The target is an HxlR family transcriptional regulator from Flavobacteriales.

Target sequence: MLANGGCPKTMLSIKDALEAVEGKWKLLILFSLSEKPKRFNELSKEVIGITDKMLSKELKLLEMNKLIKREAFDAVPPKVEYSITEHGMSLEKVLDELHFWGLSHRSRILSDW

Starting nanobody (VHH), numbered sequentially along the chain: EVQLLESGGGEVQPGGSLRLSCAASGFTSPSDFYSWYRQAPGKQREWVSHINGDGGTVYAESVKGRFTISRDNAKNTLYLQMSSLRAEDTAVYYCARHPGFFRPHETVWGQGTLVTVKP

Predicted complex (target, then binder):
């Protein structure tokens, strides 16, 4: 809350966006799923260093934010796949802008040394 | 499908100016974004500047105020206006078209154009 008694409404929307993708794992999972749908074990192997417990937690959060979907198929044995949604893919343009801002930011920070 | 061709490189004295061009052929989109990179002999490739589909521009600190990136969508051409050139600007300059964060393997690179700033 700012001292003038309010937060700008744009700060709330930015906070929501940051919470949806923040942390060490969410963007890596989304990047992996942008290639193709994958099973849990495939994601666990591809996202280096994540534990199964953390992967399960992150997948639930991404699903709650509608960035991915989980589908169970009638197969023997049962097959479950995760895939990125159209909503998740819409982050691409946002991440592009962050990437290029980050390049400029890093260049500025390193130039002060 | 998309091909990039840089031109405009050459030799120049310190303090001089050059304008690089990057002609895109094939299908392009106004939403595509483009970058300039450079690589001096024996060094890693270094990001120089980018321009997004809306015309927003970003520059590396080492070139800010001296270089200007622009694009002409009608001609499918990207430009880099370089001024106040220094010896450390000597490099092969590459343009790149970026399809997006989730598709980094689809980035298209030009062949490069050499810029030499001689004392």
């Amino acid at each position: 809350m700012l001292a003038n008694g309010g937060c700008p409404k744009t700060m709330l929307s930015i906070k929501d966006a940051l919470e949806a993708v923040e942390g060490k794992w969410k963007l890596l999972i989304l990047f992996s799923l942008s290639e193709k749908p994958k099973r849990f074990n495939e994601l666990s192997k591809e996202v280096i260093g994540i534990t199964d417990k953390m992967l399960s937690k992150e997948l639930k959060l991404l699903e709650m934010n509608k960035l991915i979907k989980r589908e169970a198929f009638d197969a023997v044995p049962p097959k479950v796949e995760y895939s990125i949604t159209e909503h998740g893919m819409s982050l691409e343009k946002v991440l592009d802008e962050l990437h290029f801002w980050g390049l400029s930011h890093r260049s500025r920070i390193l130039s002060d040394w | 499908e998309v091909q990039l061709l840089e031109s405009g490189g050459g030799e120049v004295q310190p303090g001089g100016s050059l304008r690089l061009s990057c002609a895109a052929s094939g299908f392009t989109s106004p939403s595509d974004f483009y970058s300039w990179y450079r690589q001096a002999p024996g060094k890693q490739r270094e990001w120089v500047s980018h321009i997004n589909g809306d015309g927003g521009t970003v520059y590396a600190e080492s070139v800010k105020g001296r270089f200007t990136i622009s694009r002409d969508n009608a001609k499918n051409t990207l430009y880099l206006q370089m001024s106040s050139l220094r010896a450390e600007d000597t490099a092969v300059y590459y343009c790149a078209r970026h399809p997006g964060f989730f598709r980094p393997h689809e980035t298209v690179w030009g062949q490069g154009t050499l810029v030499t700033v001689k004392p």

Every statement about binding here rests on computed assessments of predicted structures, with nothing measured experimentally.

The first design carries F33Q, in CDR1, and is a better predicted binder than the starting nanobody. The binder's Phe33 lies against target Asp96 and Phe100. Gln33 gives up the contact with Phe100 but stays against Asp96 and now forms a hydrogen bond to it. An amide can donate a hydrogen bond to a carboxylate where a phenyl ring cannot, which probably makes it the more suitable neighbour for this acidic residue. The design becomes the reference, the best so far, on which further substitutions are made and against which they are judged.

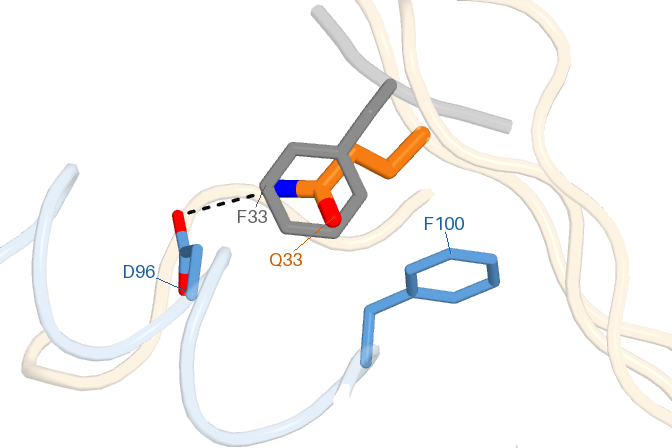
F33Q beside target Asp96 and Phe100, with the old side chain in gray, the new one in orange and the target's residues in blue. Here and below, any dashes link polar atoms that lie close in one sampled model; the discussion ignores those that don't recur across predictions.

D54E, in CDR2, leaves the ranking about where it was. The binder's Asp54 has no consistent contact with the target, while the longer Glu54 brings its negative charge near that of target Glu97. Such a pairing offers no attraction, though any repulsion seems too weak to matter here. The reference keeps Asp54.

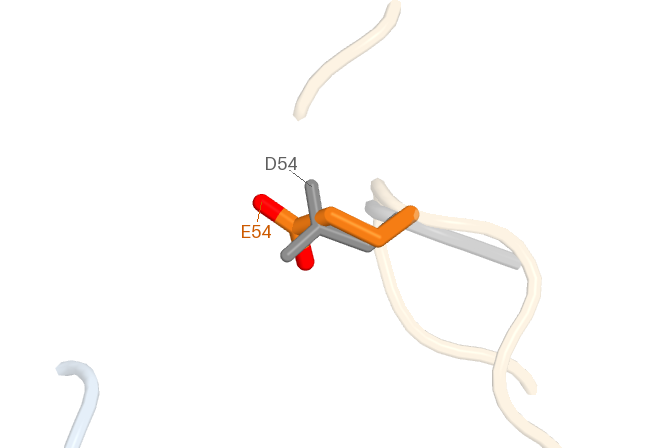
D54E, with the old binder laid onto the new pose and no target residue close enough to be drawn.

With F102Y, in CDR3, the design ranks about level with the reference. The binder's Phe102 nestles among target Leu30, Phe31, Ser34, Ile84, Met89, Leu91, Glu92 and Leu95, a largely hydrophobic pocket, and makes backbone hydrogen bonds to Ser34 and Glu92. Tyr102 retains most of this packing and adds a hydrogen bond to the backbone of target Gly88, while the binder's Phe101 gains a backbone hydrogen bond to Glu92. In exchange, position 102 loses its contacts with Leu91 and Leu95 and its bond to Ser34. The gains and losses appear to cancel, and Phe102 stays.

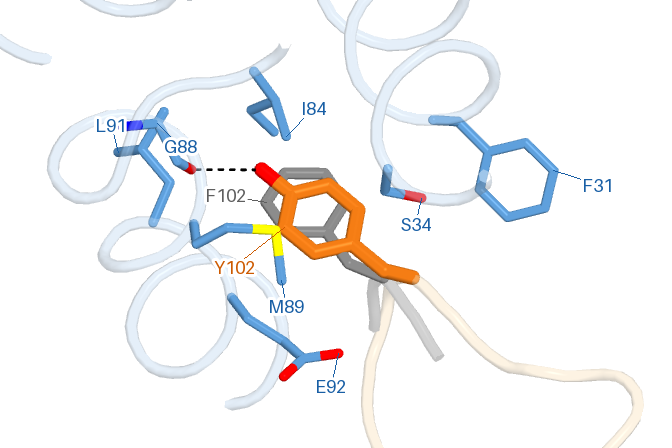
F102Y among target Phe31, Ser34, Ile84, Gly88, Met89, Leu91 and Glu92.

One residue further along CDR3, R103Y is expected to reduce affinity. The binder's Arg103 forms a salt bridge with target Glu92, whereas the neutral Tyr103 only grazes target Ser34. The neighbouring binder residue Phe102 also loses its backbone hydrogen bond to Ser34. The arginine therefore seems to supply a complementary charge, and it may also help seat the loop at the pocket. Arg103 is retained.

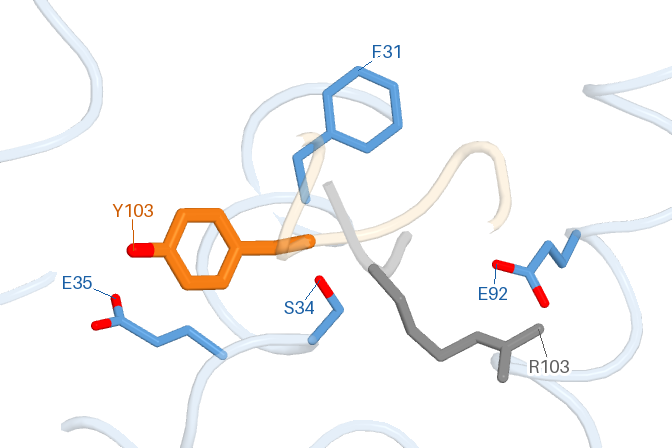
R103Y with target Phe31, Ser34, Glu35 and Glu92.

G100A, also in CDR3, makes a far poorer predicted binder. In the reference, the binder's Gly100 is only in faint contact with target Glu92 and Asp96. With alanine, the nanobody cannot be placed on the target with confidence, so there are no new contacts to interpret. Glycine needs very little room and permits backbone angles that are difficult for other residues, and either property could matter just ahead of the binder's Phe101 and Phe102. The substitution is not carried forward.

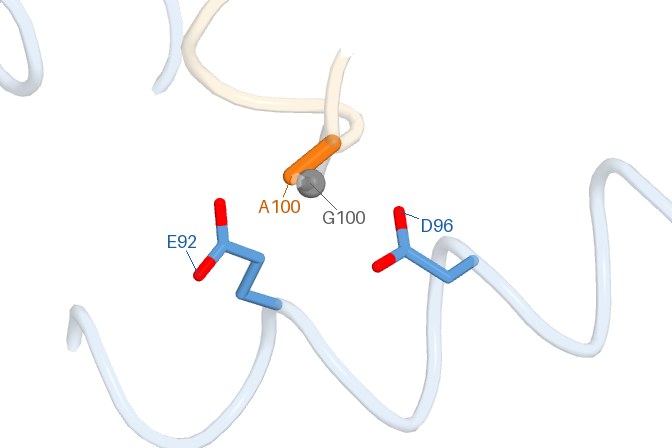
G100A next to target Glu92 and Asp96.

The design with G100S, at the same position, ranks far worse than the reference. A serine hydroxyl could in principle donate a hydrogen bond to target Glu92 or Asp96, which the glycine brushes past, but the prediction yields no reliable complex. Since a small polar side chain fares as badly as a small nonpolar one, space or backbone shape is a likelier constraint than polarity. The binder keeps Gly100.

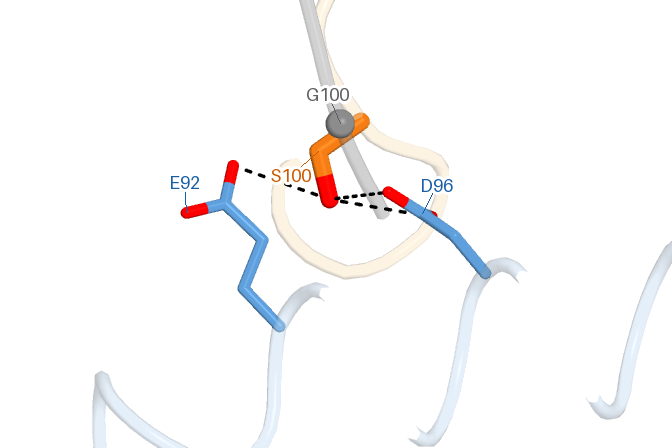
G100S next to target Glu92 and Asp96.

In CDR2, N52F is expected to enhance affinity. The binder's Asn52, hydrogen-bonded to target Glu97 in the starting design, makes only marginal contact with it in the current reference. Phe52 rests against Asp96, Glu97 and Phe100 along a target helix. Its broad ring can cover both the aromatic Phe100 and the carbon portions of the acidic side chains, and this added packing is the likely source of the gain. This design, with F33Q and N52F, becomes the reference.

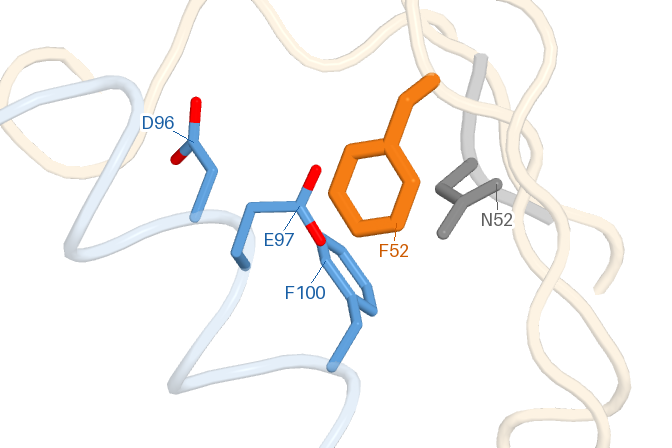
N52F alongside target Asp96, Glu97 and Phe100.

F52L changes that residue again and gives a poorer predicted binder. Leu52 still faces target Asp96, Glu97 and Phe100, but it only skims the surface that the binder's Phe52 covers closely. Hydrophobicity alone is apparently not enough, as the smaller, branched side chain lacks the reach and flat face of a ring. Phe52 remains in the reference.

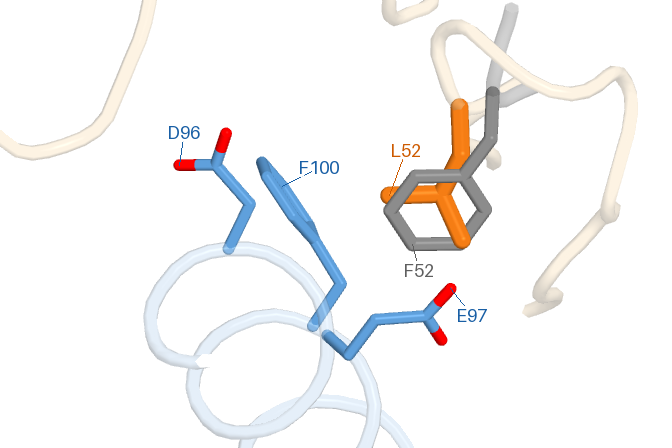
F52L alongside target Asp96, Glu97 and Phe100.

With F52Y, predicted affinity is essentially unchanged. The binder's Tyr52 preserves the packing against target Glu97 and Phe100, though not against Asp96. Elsewhere, a salt bridge between binder Glu61 and target Arg108 disappears without an evident cost. Taken with the asparagine and leucine variants, this suggests that an aromatic ring is what counts at position 52 and that the hydroxyl adds little. The reference stays as it is.

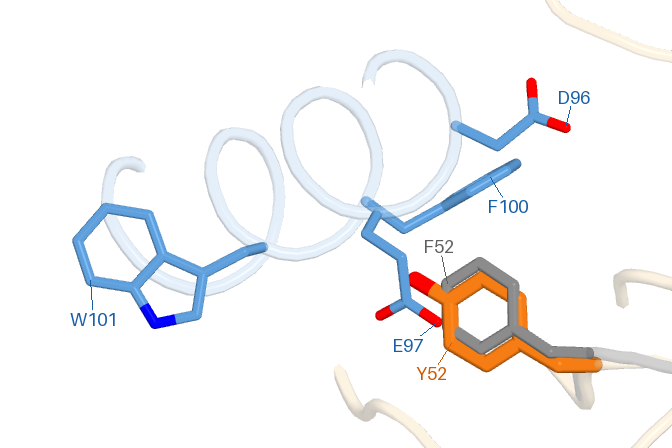
F52Y with target Asp96, Glu97, Phe100 and Trp101.

Back in CDR3, the F102I design ranks far worse. The binder's Phe102 fills the pocket lined by target Leu30, Phe31, Ile84, Met89, Leu91 and Leu95, but with isoleucine no dependable binding arrangement emerges. Isoleucine is hydrophobic too, yet it is shorter and branches next to the backbone, so it plausibly cannot fill a space that accepts both phenylalanine and tyrosine. Phe102 is kept.

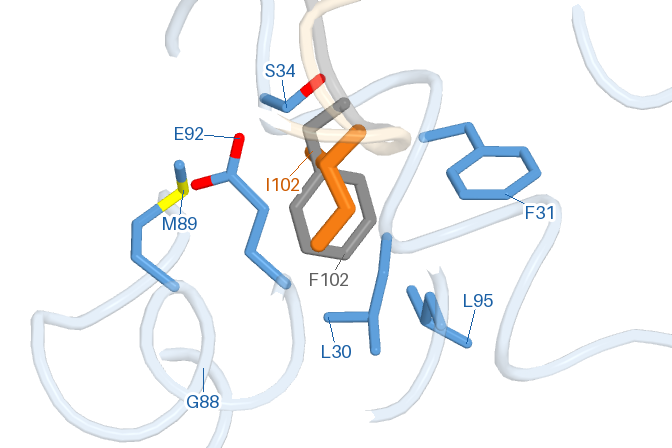
F102I among target Leu30, Phe31, Ser34, Gly88, Met89, Glu92 and Leu95.

F102Q, at the same site, is expected to reduce affinity sharply. The modelled complex is again too uncertain for its contacts to be read. Glutamine would replace the extensive packing of the binder's Phe102 with a flexible polar group in mostly nonpolar surroundings, which is probably costly. The same exchange ranks better at binder position 33, beside an aspartate, showing how much a substitution depends on the surface it faces. The reference is unchanged.

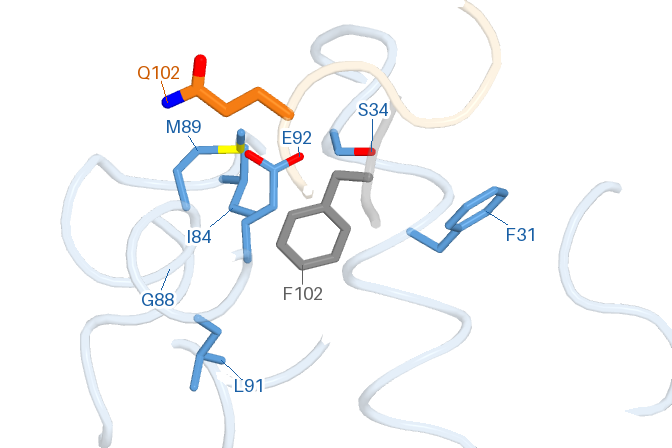
F102Q, with the variant laid onto the earlier design's pose, among target Phe31, Ser34, Ile84, Gly88, Met89, Leu91 and Glu92.

T28I, in CDR1, produces a comparable predicted binder. Neither threonine nor isoleucine at binder position 28 makes a lasting contact with the target, so the added hydrophobic surface presumably has nothing to engage. Thr28 stays.

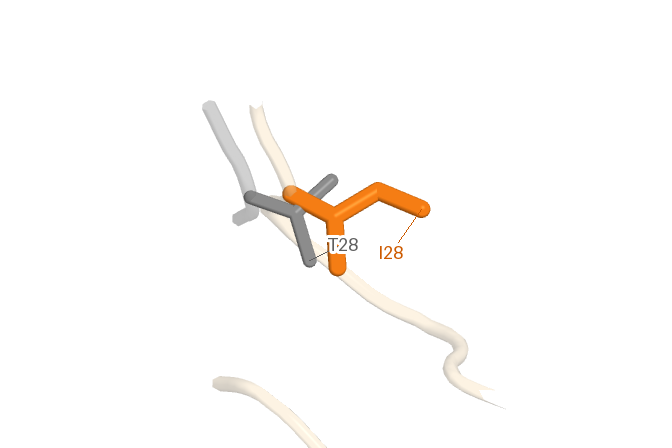
T28I, with no target residue close enough to be drawn.

The design carrying H50I, in CDR2, is a much poorer predicted binder than the reference. Both His50 and Ile50 of the binder sit against target Phe100, and the variant even gains a salt bridge between binder Asp54 and target Lys93. These contacts do not explain the large drop. The flat, polar imidazole may provide a fit or a support for nearby binder residues that isoleucine cannot, but that is conjecture. His50 is retained.

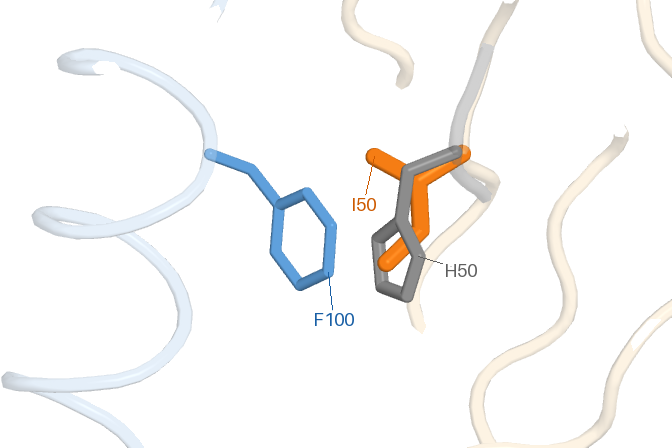
H50I beside target Phe100.

G100Y, in CDR3, ranks far worse than the reference. It puts a large ring where the binder's glycine lightly meets target Glu92 and Asp96, and no trustworthy placement of the nanobody results. Alanine, serine and tyrosine differ widely in size and chemistry yet share this outcome, which suggests that the loop needs glycine itself. Gly100 stays, an example of a residue that matters despite making little contact.

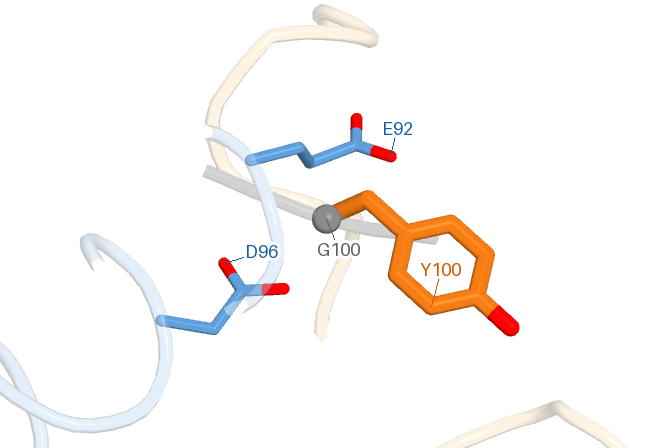
G100Y next to target Glu92 and Asp96.

Near the start of CDR3, H98W gives a better predicted binder. The binder's His98 contacts only target Phe100. Trp98 keeps that contact, extends across target Asp96 and His99, and forms a hydrogen bond to Asp96. An indole combines a large aromatic face with an NH donor, which probably suits a stretch of helix where rings and a carboxylate lie side by side. H98W joins F33Q and N52F in the new reference.

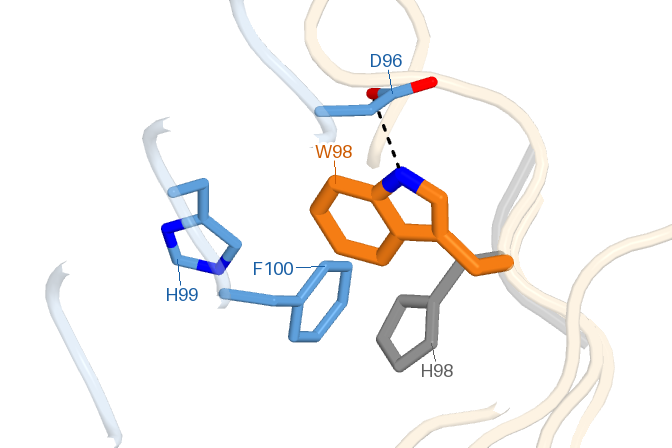
H98W with target Asp96, His99 and Phe100.

In the same loop, F101K is expected to reduce affinity. The binder's Phe101 lies against target Phe31, Leu95 and His99 and makes a backbone hydrogen bond to Asp96. Lys101 keeps all of these and adds a hydrogen bond to His99, so the contacts alone do not account for the result. A flexible chain may cover this partly hydrophobic patch less well than a ring, and partly burying its charge may cost more than the new bond returns. The reference keeps Phe101.

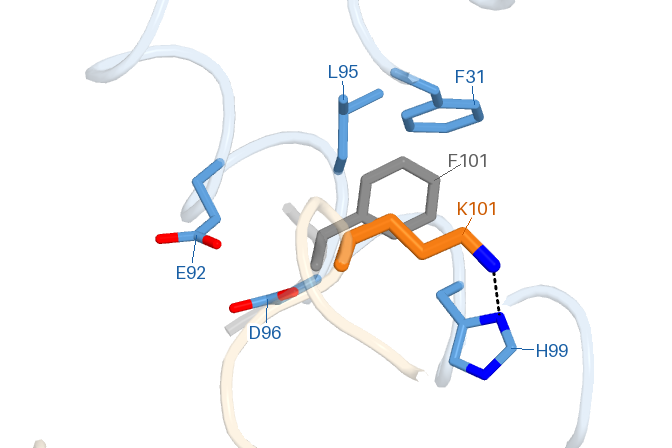
F101K among target Phe31, Glu92, Leu95, Asp96 and His99.

With V58Y, in CDR2, the design ranks about the same as the reference. The binder's Val58 only just reaches target Phe100 and Ser104. Tyr58 presses against both, as well as target Glu97 and Trp101, and forms a hydrogen bond to Glu97, while binder Asp54 is no longer close to the like charge of Glu97. However, binder Trp98 loses its packing against target Asp96, and binder Phe101 loses its contact with target His99. The gains in CDR2 may be offset by these losses in CDR3, and Val58 is kept.

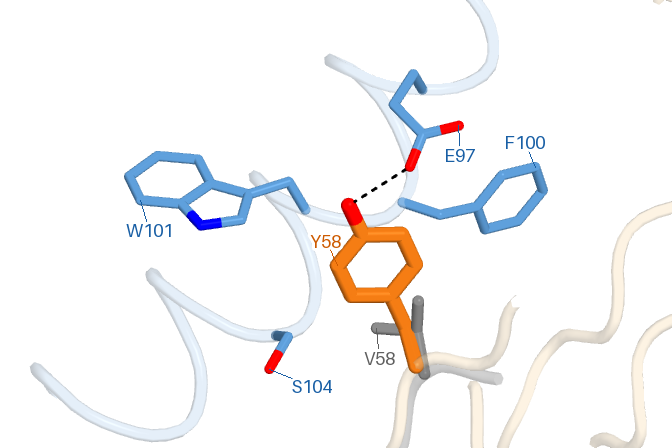
V58Y with target Glu97, Phe100, Trp101 and Ser104.

The best design overall combines F33Q, N52F and H98W. It ranks far better than the starting nanobody, and its interface is predicted with confidence.

Final sequence: EVQLLESGGGEVQPGGSLRLSCAASGFTSPSDQYSWYRQAPGKQREWVSHIFGDGGTVYAESVKGRFTISRDNAKNTLYLQMSSLRAEDTAVYYCARWPGFFRPHETVWGQGTLVTVKP

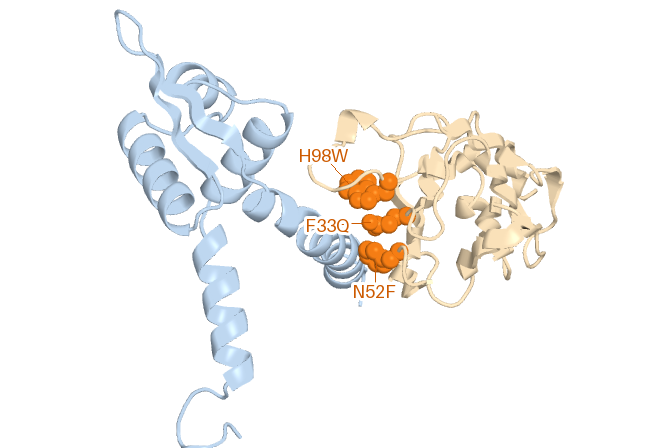
The whole final complex, with the target in pale blue, the binder in pale orange and the side chains that differ from the start as orange spheres.

Against this mostly helical site, the predictions favor a binder anchored by CDR3. Binder position 102 needs an aromatic ring, phenylalanine or tyrosine, for the pocket around target Leu30, Phe31, Ile84 and Met89. Around it, the preferred binder residues are glycine at 100, phenylalanine at 101 against target Phe31, Leu95 and His99, and arginine at 103 to pair with target Glu92.

A second patch, formed by target Asp96, Glu97, His99 and Phe100, favors rings together with hydrogen-bond donors for Asp96. On the binder this means tryptophan at 98, phenylalanine or tyrosine at 52, histidine at 50 and glutamine at 33. The binder's Trp47, Tyr59 and Glu61 extend the modelled interface toward target Leu103, Ser104, Ser107 and Arg108, and binder Pro104 rests on target Phe31, although none of these designs varies those positions.

The predictions argue most strongly against adding a side chain at binder position 100, removing the ring at 102 or putting isoleucine at 50. They also disfavor leucine at 52, lysine at 101 and tyrosine at 103. The substitutions tried at 28, 54 and 58 bring no clear benefit, and an extra hydrogen bond or salt bridge does not by itself make a better predicted binder.